Interviewer: The target is the bacterial DNA-binding protein HU-beta.

Target sequence: MNKTELINQIADKTSLTKKDSEKAVNAFIETVTESLKSSNDVQLIGFGSFQVKHRAARDGRNPKTGEPLKIAAANVPSFKAGQRLKEAVK

Starting minibinder: SRTNRIFIELGMKALDKAPDSPIAKRVKEALKKVDPDNKKIANYMANAFFAILEGIALYDAGKKKEADRMYEEALKLIEAALKQ

Predicted starting complex, target first:
Amino acid sequence: MNKTELINQIADKTSLTKKDSEKAVNAFIETVTESLKSSNDVQLIGFGSFQVKHRAARDGRNPKTGEPLKIAAANVPSFKAGQRLKEAVK
Amino acid sequence: SRTNRIFIELGMKALDKAPDSPIAKRVKEALKKVDPDNKKIANYMANAFFAILEGIALYDAGKKKEADRMYEEALKLIEAALKQ
Repeated sequence: MNKTELINQIADKTSLTKKDSEKAVNAFIETVTESLKSSNDVQLIGFGSFQVKHRAARDGRNPKTGEPLKIAAANVPSFKAGQRLKEAVK
Repeated sequence: SRTNRIFIELGMKALDKAPDSPIAKRVKEALKKVDPDNKKIANYMANAFFAILEGIALYDAGKKKEADRMYEEALKLIEAALKQ
């Protein structure tokens, strides 16, 4: 399912127009992106949460050469599924 | 902000097309009070909007009690937004 197909299914389920459903999807994506940029999680009750995981800098190895390397710290966007969603896909 | 205005507008449009209930009517009235330019409420408004849509889908499936619980959740989120 691509974005266009998702928008069409949301329009069907909500009786909103396809145009309004597209606005809703885009507003949601923008809201999540901006919230995570500010280090604020987005929790959807009964579904899951969008969050940023901070991974500390660490020592590692170049997998091709075996040489030591520094692996930089990173902020990684992540989704944590809630229990209801986990049960739905079993 | 623009996303807040979109969520308010679309929440009200979706509720206008849905079967009326006392709690759904309260959600609509609460949406009218929201300041869309308050930058602290975006997560509240997004969650409230999707709780409204879930409530509408539950009502259409005949699960009226669960639908009212989702409308109550939306109302709580909007009320929290009003306190920001």

Every structure and binding outcome here is a computer prediction, with nothing measured. What happens when the binder takes Arg2 to Lys in helix 1 and Asn47 to Tyr in helix 3?

Designer: Predicted binding is reduced. In the starting design, Arg2 forms a salt bridge with target Glu30, and Asn47 hydrogen-bonds to the backbone of target Gln43. Lysine keeps the charge, so the bulky tyrosine may be the harder fit, but the variant cannot be placed reliably on the target and either edit could be responsible.

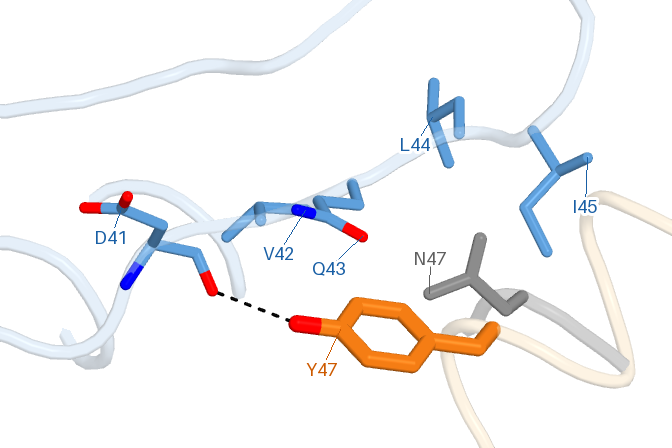
Binder Asn47 to Tyr near target Gln43 and Ile45, with the old side chain gray, the new one orange and target residues blue. Each close-up shows one of several predicted models, with close polar atoms joined by dashes; the text counts only contacts that most of the models share.

Interviewer: What about Arg2 to Tyr with Ala14 to Trp, both in the binder's first helix?

Designer: That variant is predicted to bind worse than the start, and its position is uncertain. Tyrosine cannot keep the salt bridge to target Glu30. Ala14 only grazes target Leu16, and tryptophan may be too large for the gap.

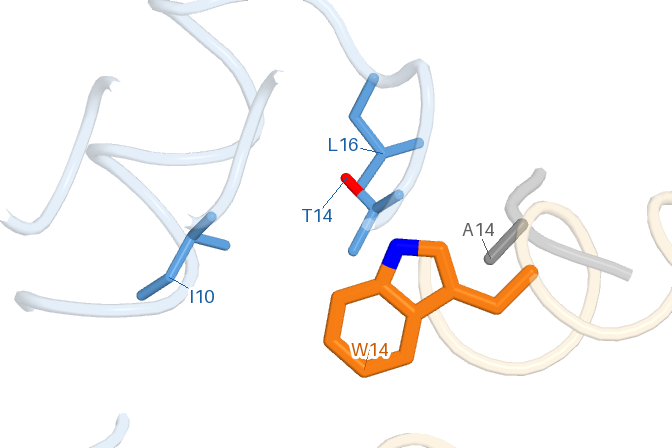
Binder Ala14 to Trp beside target Ile10, Thr14 and Leu16.

Interviewer: And binder Ala46 to Lys alone, in helix 3?

Designer: It is computed to be unfavorable. Ala46 lightly touches target Thr31. No dependable complex emerges with lysine, but I infer that a long, charged side chain is hard to bury there.

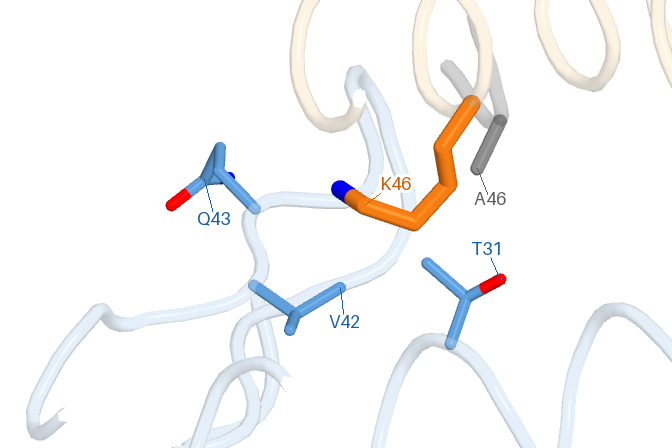
Binder Ala46 to Lys near target Thr31, Val42 and Gln43.

Interviewer: How does the binder fare with Phe7 to Leu in helix 1 and Asn47 to Asp?

Designer: It is predicted to bind more weakly, with no clear binding arrangement. Phe7 rests against target Ala27, and leucine may cover that surface less well. Aspartate lacks asparagine's hydrogen-bond donor, which could matter beside the backbone of target Gln43. The effects cannot be separated.

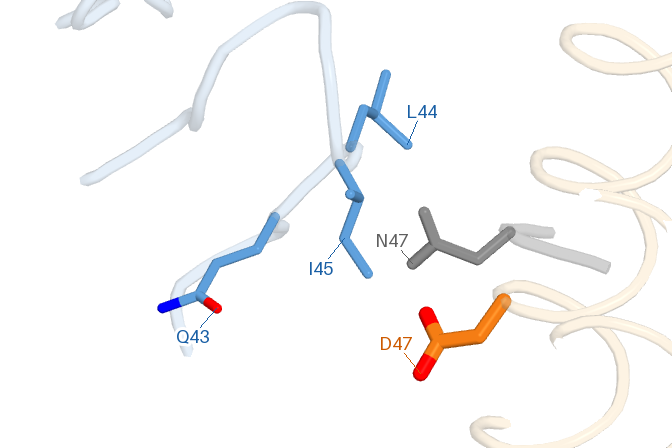
Binder Asn47 to Asp alongside target Gln43, Leu44 and Ile45.

Interviewer: Suppose the binder has Ala14 to Asp, plus Asp60 to Leu in helix 3?

Designer: The modelled interface deteriorates. Originally, Ala14 and Asp60 just brush target Leu16 and Lys13, respectively. A charge beside that leucine is a plausible cost, although the new contacts are too uncertain to confirm it.

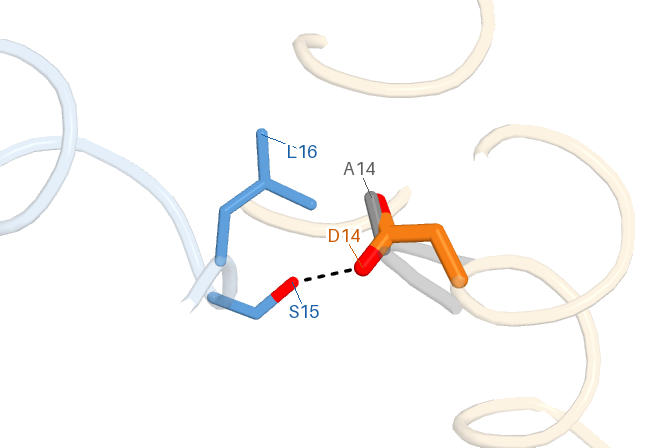
Binder Ala14 to Asp near target Ser15 and Leu16.

Interviewer: What do binder Thr3 to Ser in helix 1 and Ala42 to Thr in helix 3 do?

Designer: Predicted binding is essentially unchanged. Position 3 trades packing against target Ala27 and Glu30 for a hydrogen bond to target Thr31. Thr42 packs against that same threonine, which alanine hardly reaches. The gains and losses may cancel, and the starting design remains the current lead.

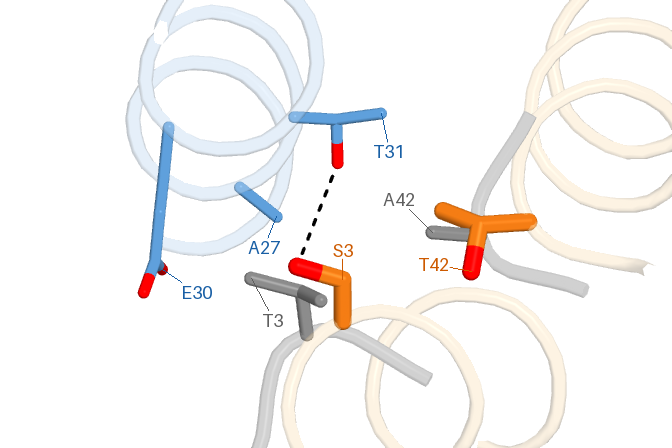
Binder Thr3 to Ser and Ala42 to Thr around target Ala27, Glu30 and Thr31.

Interviewer: And Lys17 to Leu, in the binder's first helix?

Designer: Predicted binding is reduced. Lys17 lies against target Ser15 and hydrogen-bonds to its backbone. The variant has no reliable placement, but leucine's side chain cannot make that bond, suggesting that this loop prefers a polar partner.

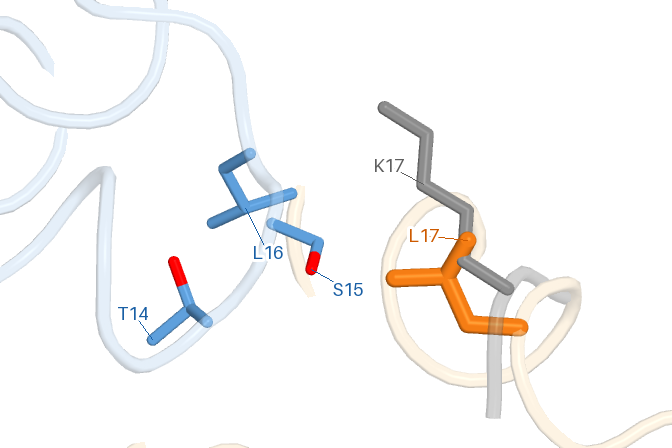
Binder Lys17 to Leu beside target Thr14, Ser15 and Leu16.

Interviewer: What about Leu10 to Arg, in the same binder helix?

Designer: The edit is computed to be unfavorable. Leu10 nestles against Asp20, Lys23 and Ala24 on a target helix. Arginine's contacts are unresolved, but it probably spoils that nonpolar packing and brings a like charge toward target Lys23.

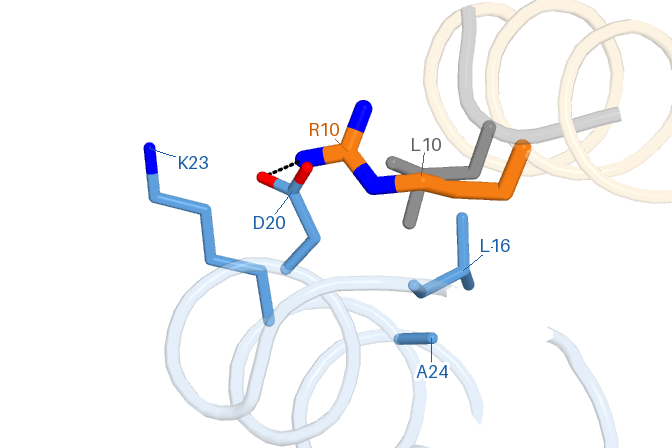
Binder Leu10 to Arg among target Asp20, Lys23 and Ala24.

Interviewer: How about binder Thr3 to Asn together with Asp60 to Lys?

Designer: The modelled interface improves, and this becomes the current lead. Asn3 keeps the packing against target Ala27 and hydrogen-bonds to target Glu30. Where aspartate scarcely makes contact, Lys60 packs against target Lys13 and hydrogen-bonds to target Ser15 and the backbone of target Asp12, probably helped by its length and terminal amine. Binder Phe7 and Ala14 also gain packing. The credit belongs to the pair.

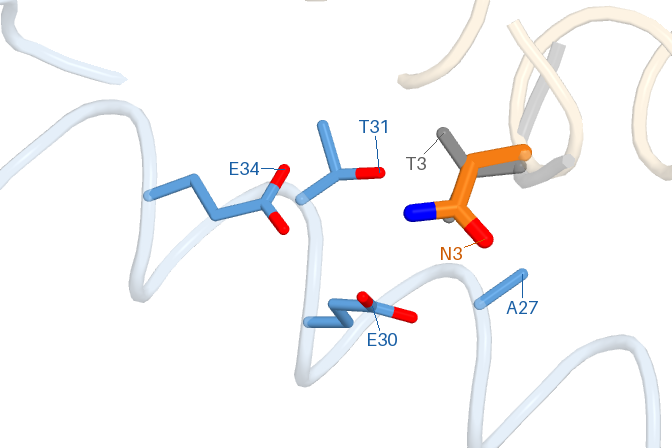
Binder Thr3 to Asn near target Ala27, Glu30 and Thr31.

Interviewer: From that lead, what follows from Phe7 to Arg, with Glu54 to Asp in helix 3?

Designer: The variant is predicted to bind far worse, and no convincing complex forms. In the current lead, Phe7 covers target Ala27, Phe28 and Thr31, while Glu54 forms a salt bridge with target Arg84. Arginine likely puts charge into a largely nonpolar patch, and the shorter aspartate may not reach its partner.

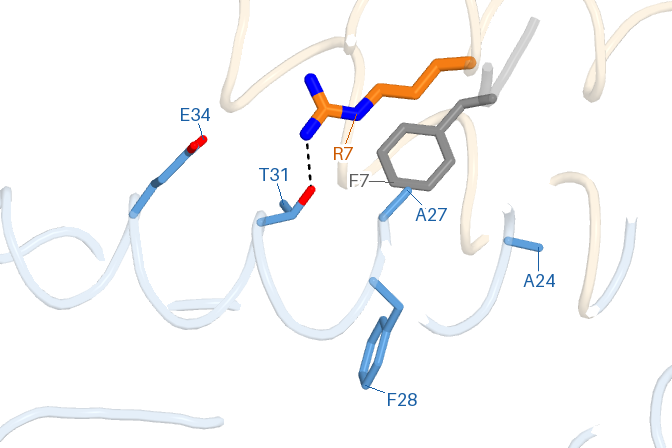
Binder Phe7 to Arg facing target Ala27, Phe28 and Thr31.

Interviewer: And binder Lys60 to Tyr by itself?

Designer: It is predicted to bind more weakly. Tyrosine only skims target Lys13 and Ser15, losing lysine's packing and hydrogen bonds. That suggests a flexible hydrogen-bond donor suits this end of the target helix better than a rigid ring.

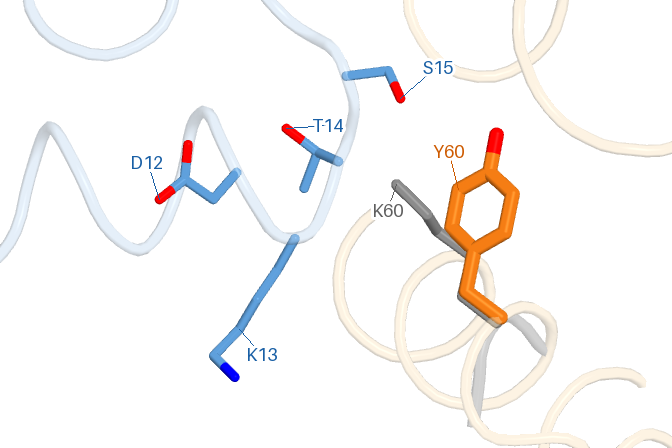
Binder Lys60 to Tyr near target Asp12, Lys13 and Ser15.

Interviewer: What does Ile56 to Arg do, in the binder's third helix?

Designer: Predicted binding stays about the same, so isoleucine remains. Arginine preserves the packing against target Thr14 and adds hydrogen bonds to its backbone and to target Ser15. Losses elsewhere, including the bond from binder Asn3 to target Glu30, may offset these.

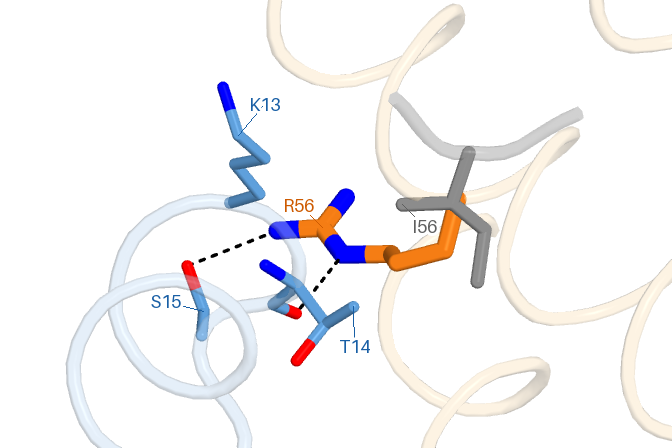
Binder Ile56 to Arg beside target Lys13, Thr14 and Ser15.

Interviewer: And binder Ala14 to Leu?

Designer: This variant is predicted to bind more tightly and becomes the current lead. Alanine packs only against target Leu16, whereas leucine also reaches target Thr14, as do binder Lys17 and Lys60 now. A medium-sized hydrophobic side chain seems to fill the space. That fits the poorer tryptophan and aspartate variants, though each carries another edit.

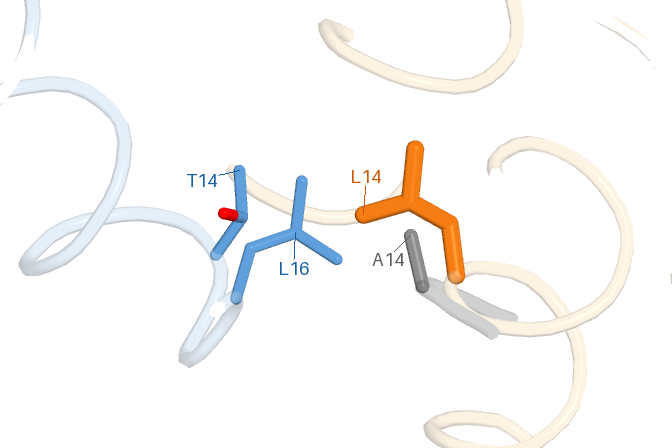
Binder Ala14 to Leu next to target Thr14 and Leu16.

Interviewer: What about Ala46 to Leu with Phe50 to Leu, both in the binder's third helix?

Designer: The pair is computed to be favorable and joins the current lead. Position 46 extends its packing from target Thr31 to target Phe28 and Leu44, a greasy patch that could also explain the lysine result. Position 50 keeps target Leu44 but gives up target Phe47, and the salt bridge from binder Glu54 to target Arg84 disappears. Redistributing hydrophobic bulk may improve the fit, but neither edit is isolated.

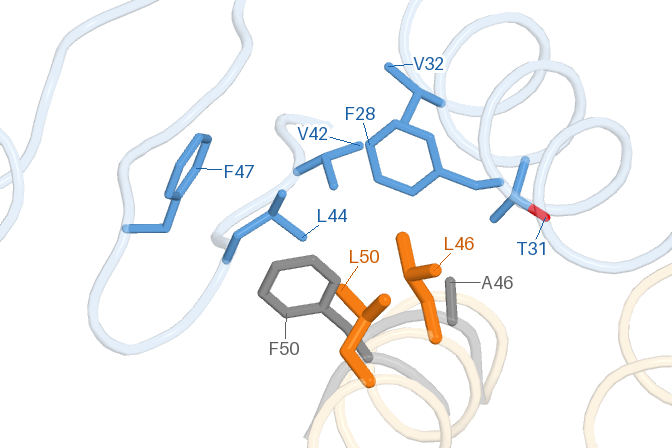
Binder Ala46 to Leu and Phe50 to Leu among target Phe28, Thr31, Leu44 and Phe47.

Interviewer: How does the binder respond to Leu10 to Met, with Leu77 to Ser in helix 4?

Designer: The modelled interface is about as good, and neither edit is kept. Met10 retains target Asp20 but loses target Lys23 and Ala24, while Ser77 nearly lets go of target Ile45. New packing by binder Phe7 and Leu50 against target Phe28 may compensate.

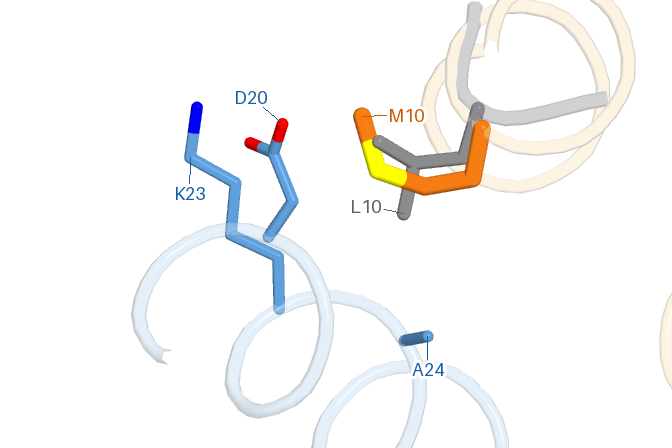
Binder Leu10 to Met near target Asp20, Lys23 and Ala24.

Interviewer: What does Ile56 to Arg do in the current lead?

Designer: Predicted binding is again about unchanged, and the edit is not carried forward. Arginine makes the same hydrogen bonds to target Thr14 and Ser15, but binder Lys17 and Lys60 lose contacts along that stretch. These side chains may be competing for the same partners.

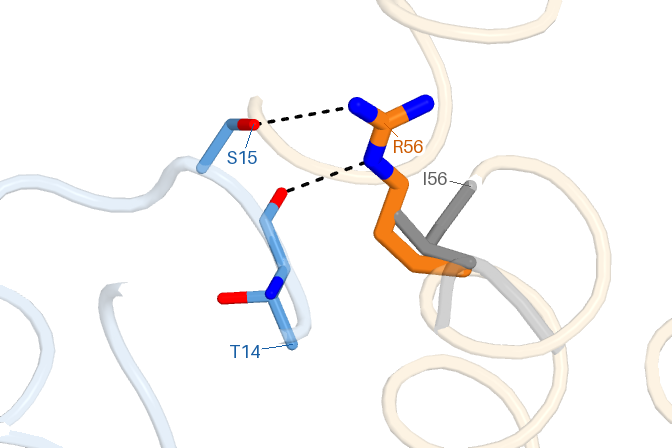
Binder Ile56 to Arg alongside target Thr14 and Ser15.

Interviewer: Which design is best overall?

Designer: The one carrying Thr3 to Asn, Ala14 to Leu, Ala46 to Leu, Phe50 to Leu and Asp60 to Lys. It is predicted to bind far better than the start, with a confidently modelled interface.

Final sequence: SRNNRIFIELGMKLLDKAPDSPIAKRVKEALKKVDPDNKKIANYMLNAFLAILEGIALYKAGKKKEADRMYEEALKLIEAALKQ

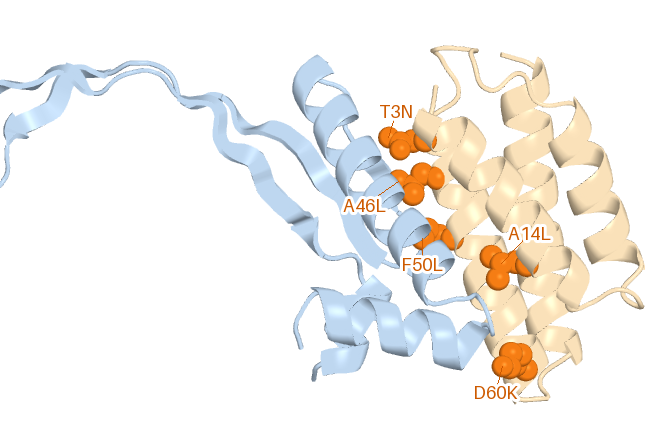
The whole final complex, with the target pale blue, the binder pale orange and side chains that differ from the start as orange spheres.

Interviewer: So what does this target want from a binder?

Designer: The predictions favor a hydrophobic face built from binder helices 1 and 3. Phe7 and Leu10 cover the target helix around Ala24 and Ala27, Leu14 meets target Thr14 and Leu16, and Leu46 and Leu50 together cover target Phe28, Thr31 and Leu44.

Around that face, they favor polar side chains with suitable reach: binder Lys17 and Lys60 at the target's Ser15 loop, Asn43 and Asn47 along the target backbone from Asp41 to Ile45, and Arg2 and Lys13 opposite target Glu30 and Asp20.

They disfavor positive charge at binder positions 10 and 46, leucine at 17 and tyrosine at 60. Paired edits also caution, less directly, against charge at 7 or 14, a very large ring at 14, and replacing Asn47. Extra hydrogen bonds from position 56 to the already occupied loop bring no predicted gain.